The target was an HdeA/HdeB family protein from Alphaproteobacteria: MMLKNSIKSTACAALFVLPTFAVADDSAEQLVQDALPVMHYTCASIAEEADGDEEFVVAVVGKMTALSLYNRQINIEDHAATDEEKAQLREAFIAALSEGCAADKNALLGGVVDNAVKSTLGL

The starting binder was a nanobody, numbered here sequentially along its chain: QLQLVESGGGLVQAGGSMRLSCAASRNIAADEAGWHRQAPGKQRELVAKILVGNTDYADSVKGRFTISRDNTKNTVYLQMNSLKVEDTAVYYCAAGPILSPRLYWGQGTQVTVSS

Predicted starting complex, target first:
Amino acid sequence: MMLKNSIKSTACAALFVLPTFAVADDSAEQLVQDALPVMHYTCASIAEEADGDEEFVVAVVGKMTALSLYNRQINIEDHAATDEEKAQLREAFIAALSEGCAADKNALLGGVVDNAVKSTLGL
Amino acid sequence: QLQLVESGGGLVQAGGSMRLSCAASRNIAADEAGWHRQAPGKQRELVAKILVGNTDYADSVKGRFTISRDNTKNTVYLQMNSLKVEDTAVYYCAAGPILSPRLYWGQGTQVTVSS
């Protein structure tokens, strides 16, 4: 005689609460889903795949950078408030990427990107 | 290539509310996205931007406007509350990959706030 009421009540309450929280922000899940297909590139293999398509490389690096900033809880605006500061940050970041790839062309590009975020933004 | 289409503009009375939408032709979760506006005779100005869950606003709209993003619909929103006549402008959506020098722009949508 203790069959059905407790199961239904518990399941309904749990399901209702969980979907509500999930709707608030799915950016993290999408950032991961966007980055997964490109995480296999090395500095050398991205250059070969792109074959001079700079827009492709920028898009791939952008996905890796967004995930790195999210994981490190970095807000770019905290480090560069003015247009001049943002331009200097962009130049420093690109230089760090170039240096990392020049040091080891077989390095995973995602790791080089994360190191560049750390060295230019995360102290 | 990224295409952006704004919608939701129109005429509204001062003190009212309006929501603008910007539909993107691809997923923009990893992009910096934002809204700019240009009033007659004035320079285009940043209104709000969103990047990796962080938001920033022009001082003139703080507390009244809210930028948000729905990545499942590839759409960025601007919720505008407590509208003032000085909010009258063409509103433009802009987005581009993070740290990229290239921004993509929509065609703009007119917002007119009457007294």

The site was mostly helical. The binder's CDR1 loop lay near target Gln30, Asp34 and Lys63, while CDR2 met target Ala66, Tyr70, Glu77 and the loop residue Asn75. CDR3 covered a patch that included target Val58, Thr65 and Phe93. All structures and binding effects here are model predictions, and experiments might show otherwise.

## Step 1: A30S

Binder Ala30, in CDR1, rested against target Lys63. For A30S, the model expected binding to rise sharply, and the variant became the parent sequence, the base for further mutations. Serine kept that contact and added a hydrogen bond to target Asp34. A small hydroxyl probably suited these charged surroundings.

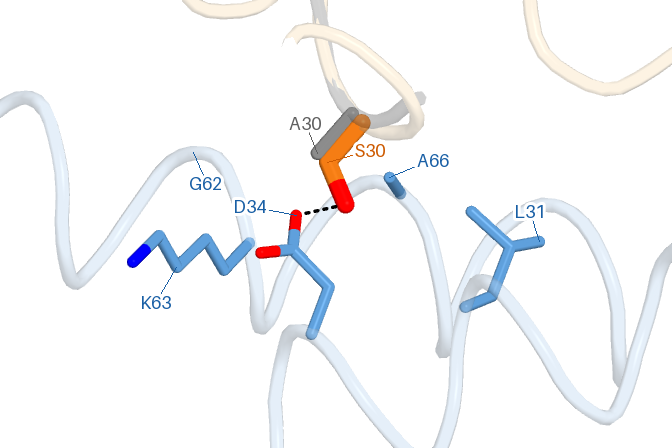
A30S, with the old side chain in gray, the new one in orange, and target residues including Asp34 and Lys63 in blue. Each close-up shows one of several predicted models, with close polar atoms joined by dashes; only those that persist from model to model count as bonds in the text.

## Step 2: N27H and P97L

Binder Asn27 in CDR1 grazed target Asp34, and Pro97 in CDR3 lay against target Val58 and Ala59. The pair was predicted to weaken binding greatly and was dropped. Histidine hydrogen-bonded to Asp34, while leucine retained only Ala59. Losing Val58 may have mattered, but neither mutation was tested alone.

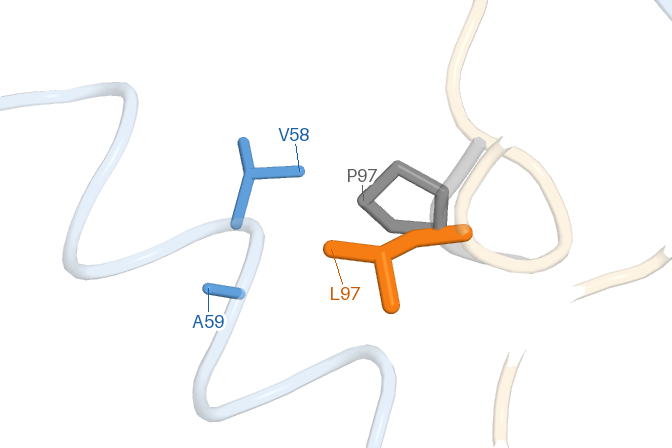
P97L beside target Val58 and Ala59.

## Step 3: V52N and N54S

In CDR2, binder Val52 touched target Ala66 and Tyr70, and binder Asn54 touched target Asn75. Predicted binding by the double variant trailed that of the parent sequence, which was kept. The new asparagine traded valine's packing for a hydrogen bond to the Ala66 backbone, and serine scarcely reached Asn75. The polar bond may have been poor compensation for the lost packing.

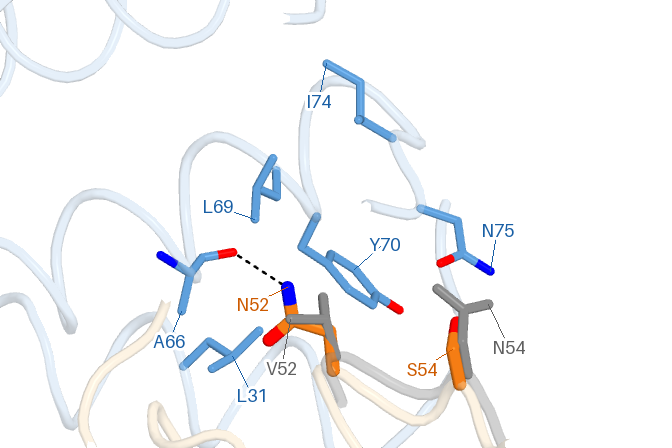
V52N and N54S near target Ala66, Tyr70 and Asn75.

## Step 4: S100R

Binder Ser100, in CDR3, only brushed target Val58 and Arg90. For S100R, the model expected binding to hold, and serine stayed. Arginine formed salt bridges with target Glu54 and Glu55, but the binder shifted, and its Ile98 and Leu99 lost contact with target Leu69 and Ile76, respectively. Gains and losses apparently cancelled.

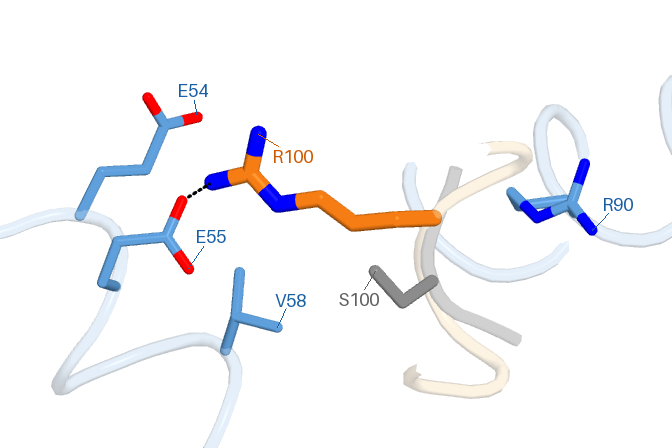
S100R with target Glu54, Glu55, Val58 and Arg90.

## Step 5: I98L

Binder Ile98, in CDR3, leaned on target Leu69. In the computational screen, I98L was predicted to weaken binding, so it was set aside. Leucine touched target Thr65 and Ala66 as well as Leu69, so the contacts alone did not explain the decline.

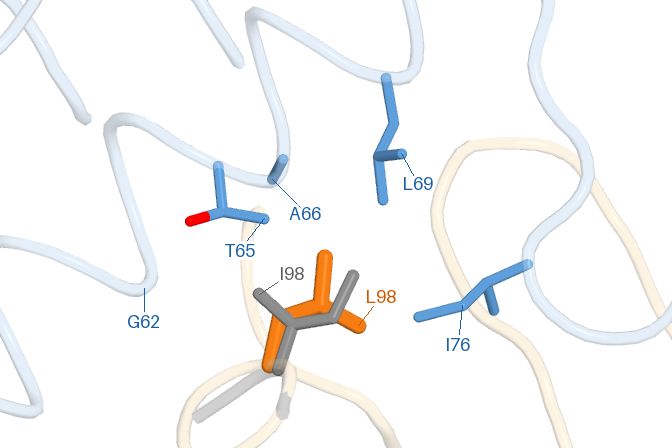
I98L among target Thr65, Ala66 and Leu69.

## Step 6: A29L

Binder Ala29, in CDR1, made glancing contact with target Leu31. Modelled binding by the A29L variant resembled that of the parent sequence, which stood unchanged. Leucine settled against target Gln30 and Leu31, and binder Asn27 gained a hydrogen bond to target Asp34. The position seemed to accept extra bulk without rewarding it.

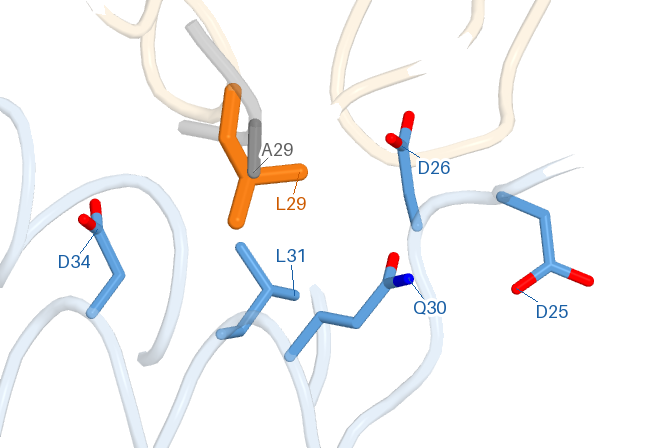
A29L near target Gln30, Leu31 and Asp34.

## Step 7: P97G

This mutation removed the ring of binder Pro97 from target Val58 and Ala59. The model expected binding to fall steeply, and proline stayed. Glycine made no lasting target contact, and binder Ser30, Ile98 and Leu99 each lost an interaction. A side chain against Val58 probably helped to seat the loop.

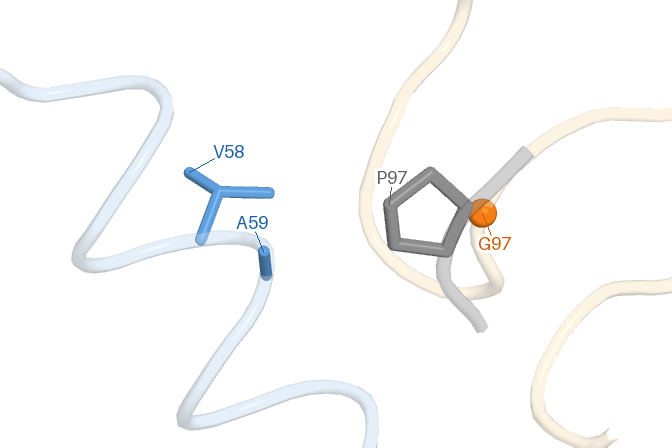
P97G beside target Val58 and Ala59.

## Step 8: L99Q

Binder Leu99, in CDR3, nestled among target Ile76, Leu89 and Phe93. L99Q was predicted to weaken binding severely and was not kept. Glutamine touched target Val61 and Phe93 and hydrogen-bonded to target Thr65, but left Ile76 and Leu89, while its CDR3 neighbours also lost packing. An amide was probably a poor match for this hydrophobic patch, since burying it costs hydrogen bonds to water.

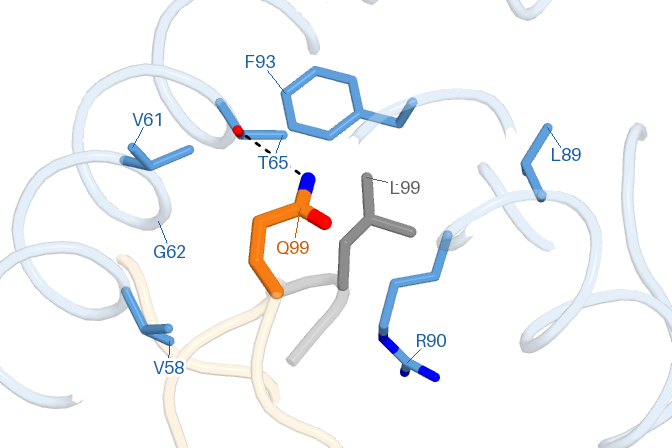
L99Q among target Val61, Thr65, Leu89 and Phe93.

## Step 9: N54G

Binder Asn54 lay against Asn75 in the target's loop. Predicted binding by the N54G variant was similar to that of the parent sequence, which was retained. Glycine had no stable target contact, suggesting that this side chain contributed little and that V52N was the likelier cause of the decline in step 3.

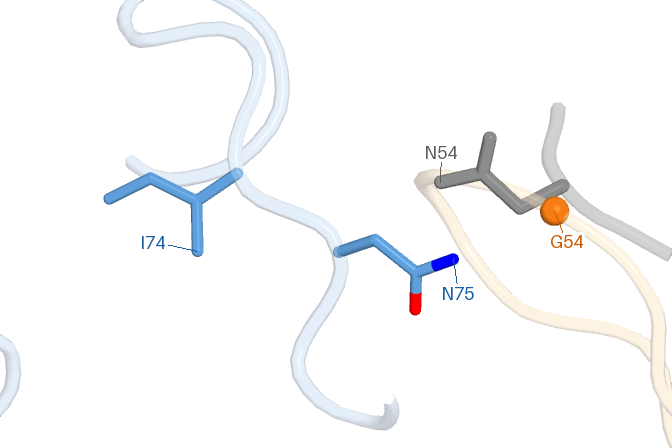
N54G beside target Ile74 and Asn75.

## Step 10: D56H and P101D

Binder Asp56, in CDR2, sat near the likewise negative target Glu77, and binder Pro101, in CDR3, touched target Arg90. For this pair, the model expected binding to rise, and both mutations entered the parent sequence. Histidine made no persistent contact but removed the like-charge pairing, while the new aspartate stayed against the positive Arg90. Either could have improved the charge match, and their effects were not separated.

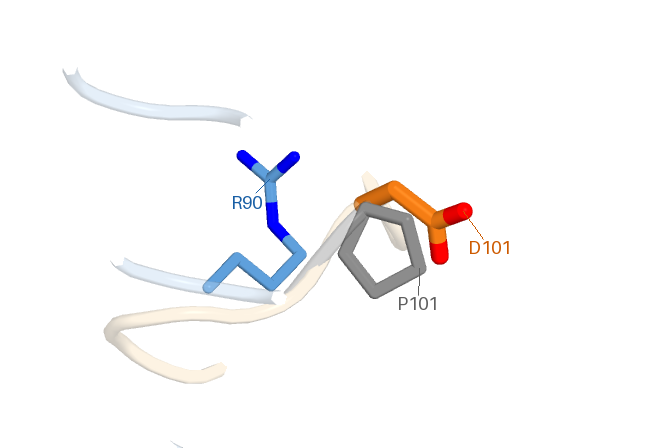
P101D beside target Arg90.

## Step 11: P97M and S100F

Binder Pro97 contacted target Val58 and Ala59, while the backbone of binder Ser100 now hydrogen-bonded to target Arg90. Together, the mutations were predicted to weaken binding greatly, and neither was kept. Methionine moved onto target Gly62, and phenylalanine met target Val58 and Val61 without the Arg90 bond. The added bulk may have unseated CDR3, whose Ile98 lost target Thr65.

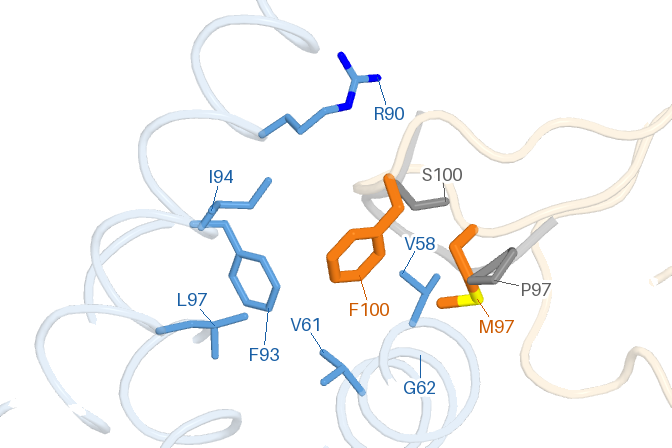
P97M and S100F near target Val58, Val61, Gly62 and Arg90.

## Step 12: V52Y

Binder Val52 fitted against target Ala66, Leu69 and Tyr70. Computed binding by the V52Y variant fell far behind that of the parent sequence, so valine stayed. Tyrosine reached target Leu31 and hydrogen-bonded to the backbone of target Ile74, but gave up Ala66, and binder Ile98 lost Leu69. The ring was probably too large for a spot suited to a compact nonpolar group.

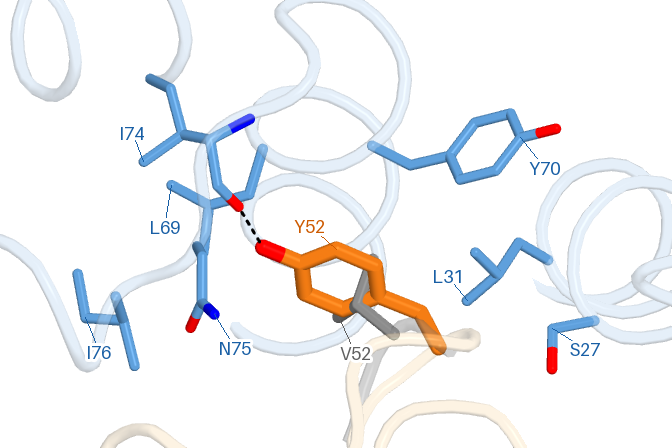
V52Y among target Leu31, Leu69, Tyr70 and Ile74.

## Step 13: S30F

Binder Ser30 hydrogen-bonded to target Asp34 and touched target Lys63. For S30F, the model expected a large drop in binding, and the mutation was discarded. Phenylalanine spread across a wider surface, including target Leu31, Ala35 and Leu67, but the hydrogen bond vanished, and binder Ala29 and Asn71 came away from target Gln30. The ring may have wedged the surfaces apart.

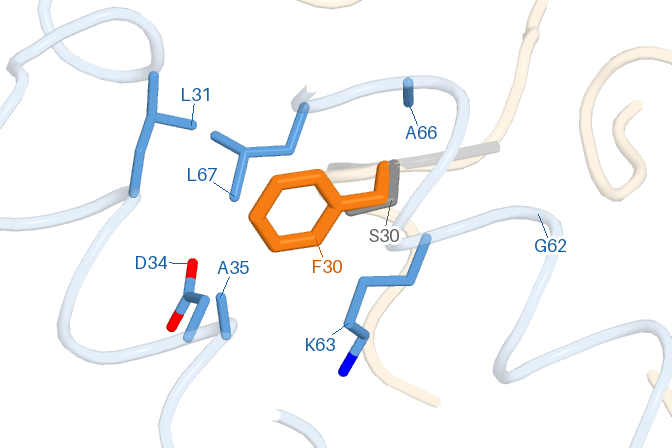
S30F among target Leu31, Asp34, Ala35, Lys63 and Leu67.

## Step 14: L99Q

L99Q recurred, now alongside D56H and P101D, with binder Leu99 still against target Ile76, Leu89 and Phe93. It was again predicted to weaken binding, though less severely, and leucine stayed. Glutamine once more exchanged Ile76 and Leu89 for contact with target Val61 and a hydrogen bond to target Thr65, supporting a preference for a hydrophobic residue here.

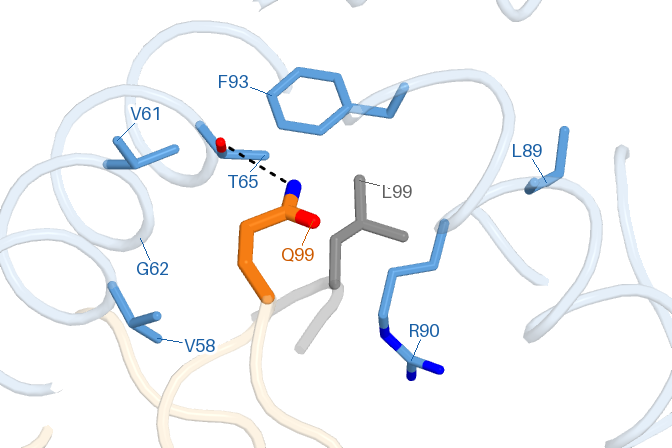
L99Q with target Val61, Thr65, Leu89 and Phe93.

## Step 15: P97N

Binder Pro97 still rested on target Val58 and Ala59. Predicted binding by the P97N variant surpassed that of the parent sequence, and the mutation was carried forward. Asparagine stayed against Val58, unlike the leucine, glycine and methionine tried here, and hydrogen-bonded to its backbone. Binder Asn54 also gained a bond to the backbone of target Ile74. These gains seemingly outweighed reduced packing by binder Ile98 and the loss of the bond between binder Ser30 and target Asp34.

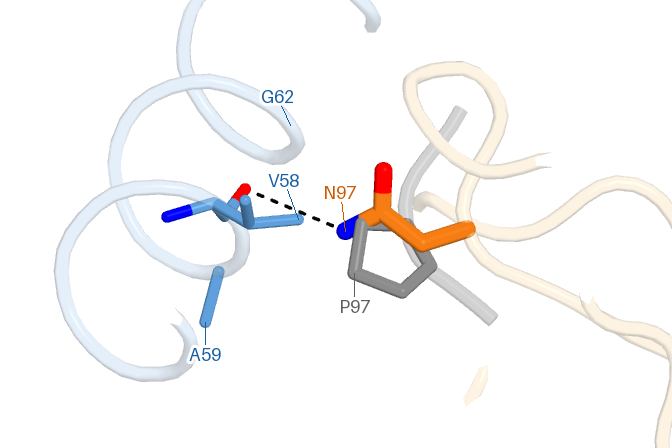
P97N beside target Val58, Ala59 and Gly62.

## Step 16: S30Q and S100D

Binder Ser30 lay against target Lys63, and binder Ser100 skimmed target Arg90. For this pair, the model expected binding to fall sharply, and the parent sequence was kept. Glutamine touched target Gly62, Lys63 and Ala66, while aspartate hardly engaged target Lys86 or Arg90. The binder shifted, and its Glu32 lost a salt bridge to Lys86. Crowding at binder position 30 was a plausible cause, though S100D may have contributed.

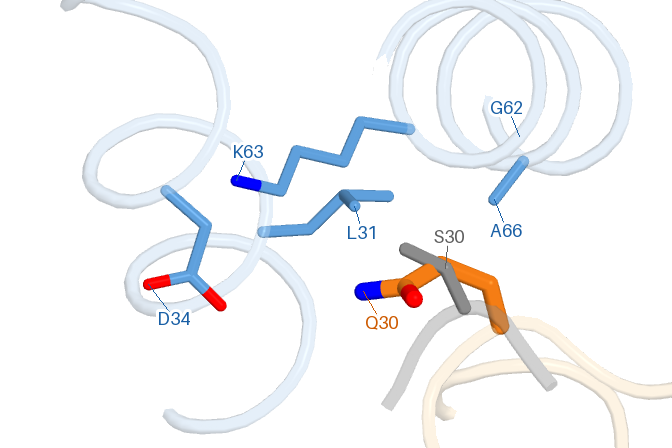
S30Q near target Gly62, Lys63 and Ala66.

## Step 17: S30M

Methionine replaced binder Ser30 next to target Lys63. In the screen, S30M was predicted to weaken binding greatly and was rejected. The model could not place this variant reliably, so its contacts offered no explanation, but the result was consistent with limited room at this position.

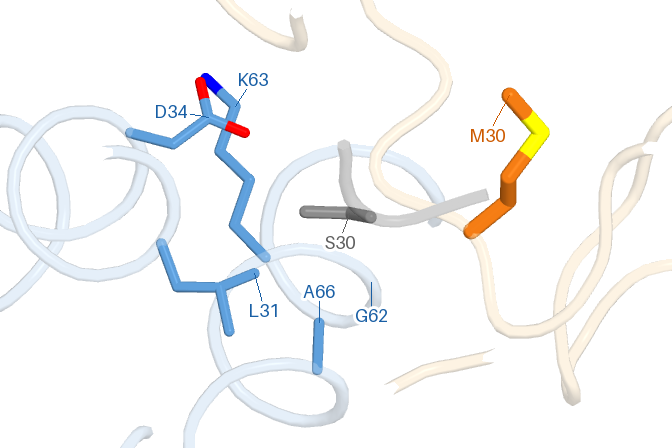
S30M with target Asp34, Lys63 and Ala66.

## Step 18: E32M

Binder Glu32, in CDR1, formed a salt bridge with target Lys86 while lying near the negative target Glu77. Modelled binding by the E32M variant trailed that of the parent sequence, so glutamate stayed. Methionine only grazed Glu77. The salt bridge was probably worth more than relief from the repulsion.

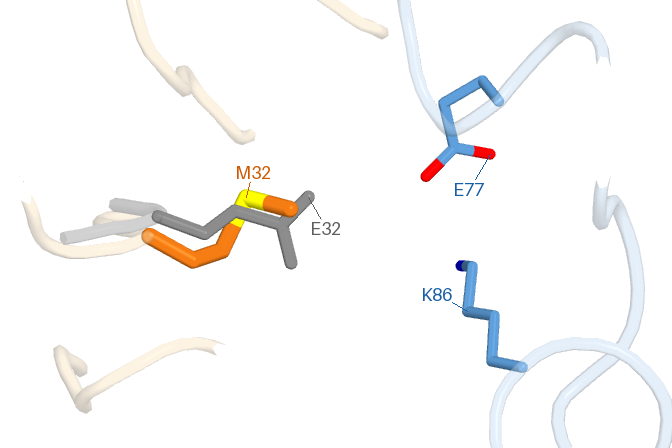
E32M with target Glu77 and Lys86.

## The final design and what the target favors

The best design combined A30S, D56H, P97N and P101D, and was predicted to bind far better than the start: QLQLVESGGGLVQAGGSMRLSCAASRNIASDEAGWHRQAPGKQRELVAKILVGNTHYADSVKGRFTISRDNTKNTVYLQMNSLKVEDTAVYYCAAGNILSDRLYWGQGTQVTVSS

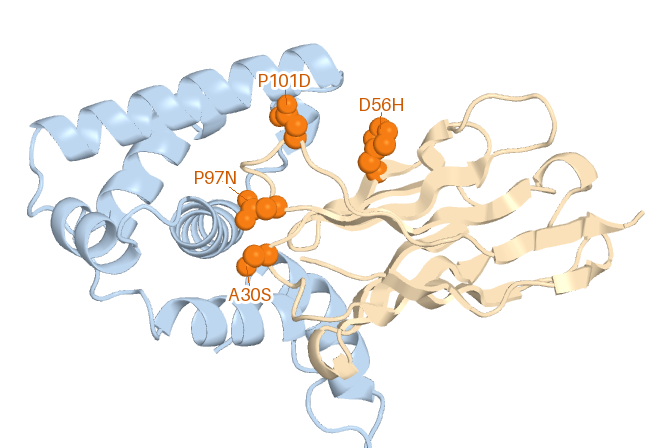
The final complex, with the target in pale blue, the binder in pale orange, and the A30S, D56H, P97N and P101D side chains as orange spheres.

The predictions favor a hydrophobic core of binder Val52 against target Ala66 and Tyr70, binder Ile98 against target Thr65, and binder Leu99 against target Phe93. Shape appears to matter there, since even leucine at position 98 fared worse.

Around that core, they favor a small polar serine at binder position 30, and an asparagine at 97 that can both touch target Val58 and bond to its backbone. They also favor keeping binder Glu32 opposite target Lys86, and taking His56 and Asp101 together, which removes a negative charge near target Glu77 and adds one near target Arg90. Binder positions 29, 54 and 100 each tolerated a substitution without gain.

The predictions argue against bulk at binder positions 30 and 52, a polar amide at 99, and changes at 97 that give up target Val58. Extra contacts at one residue tended not to help when they cost its neighbours theirs.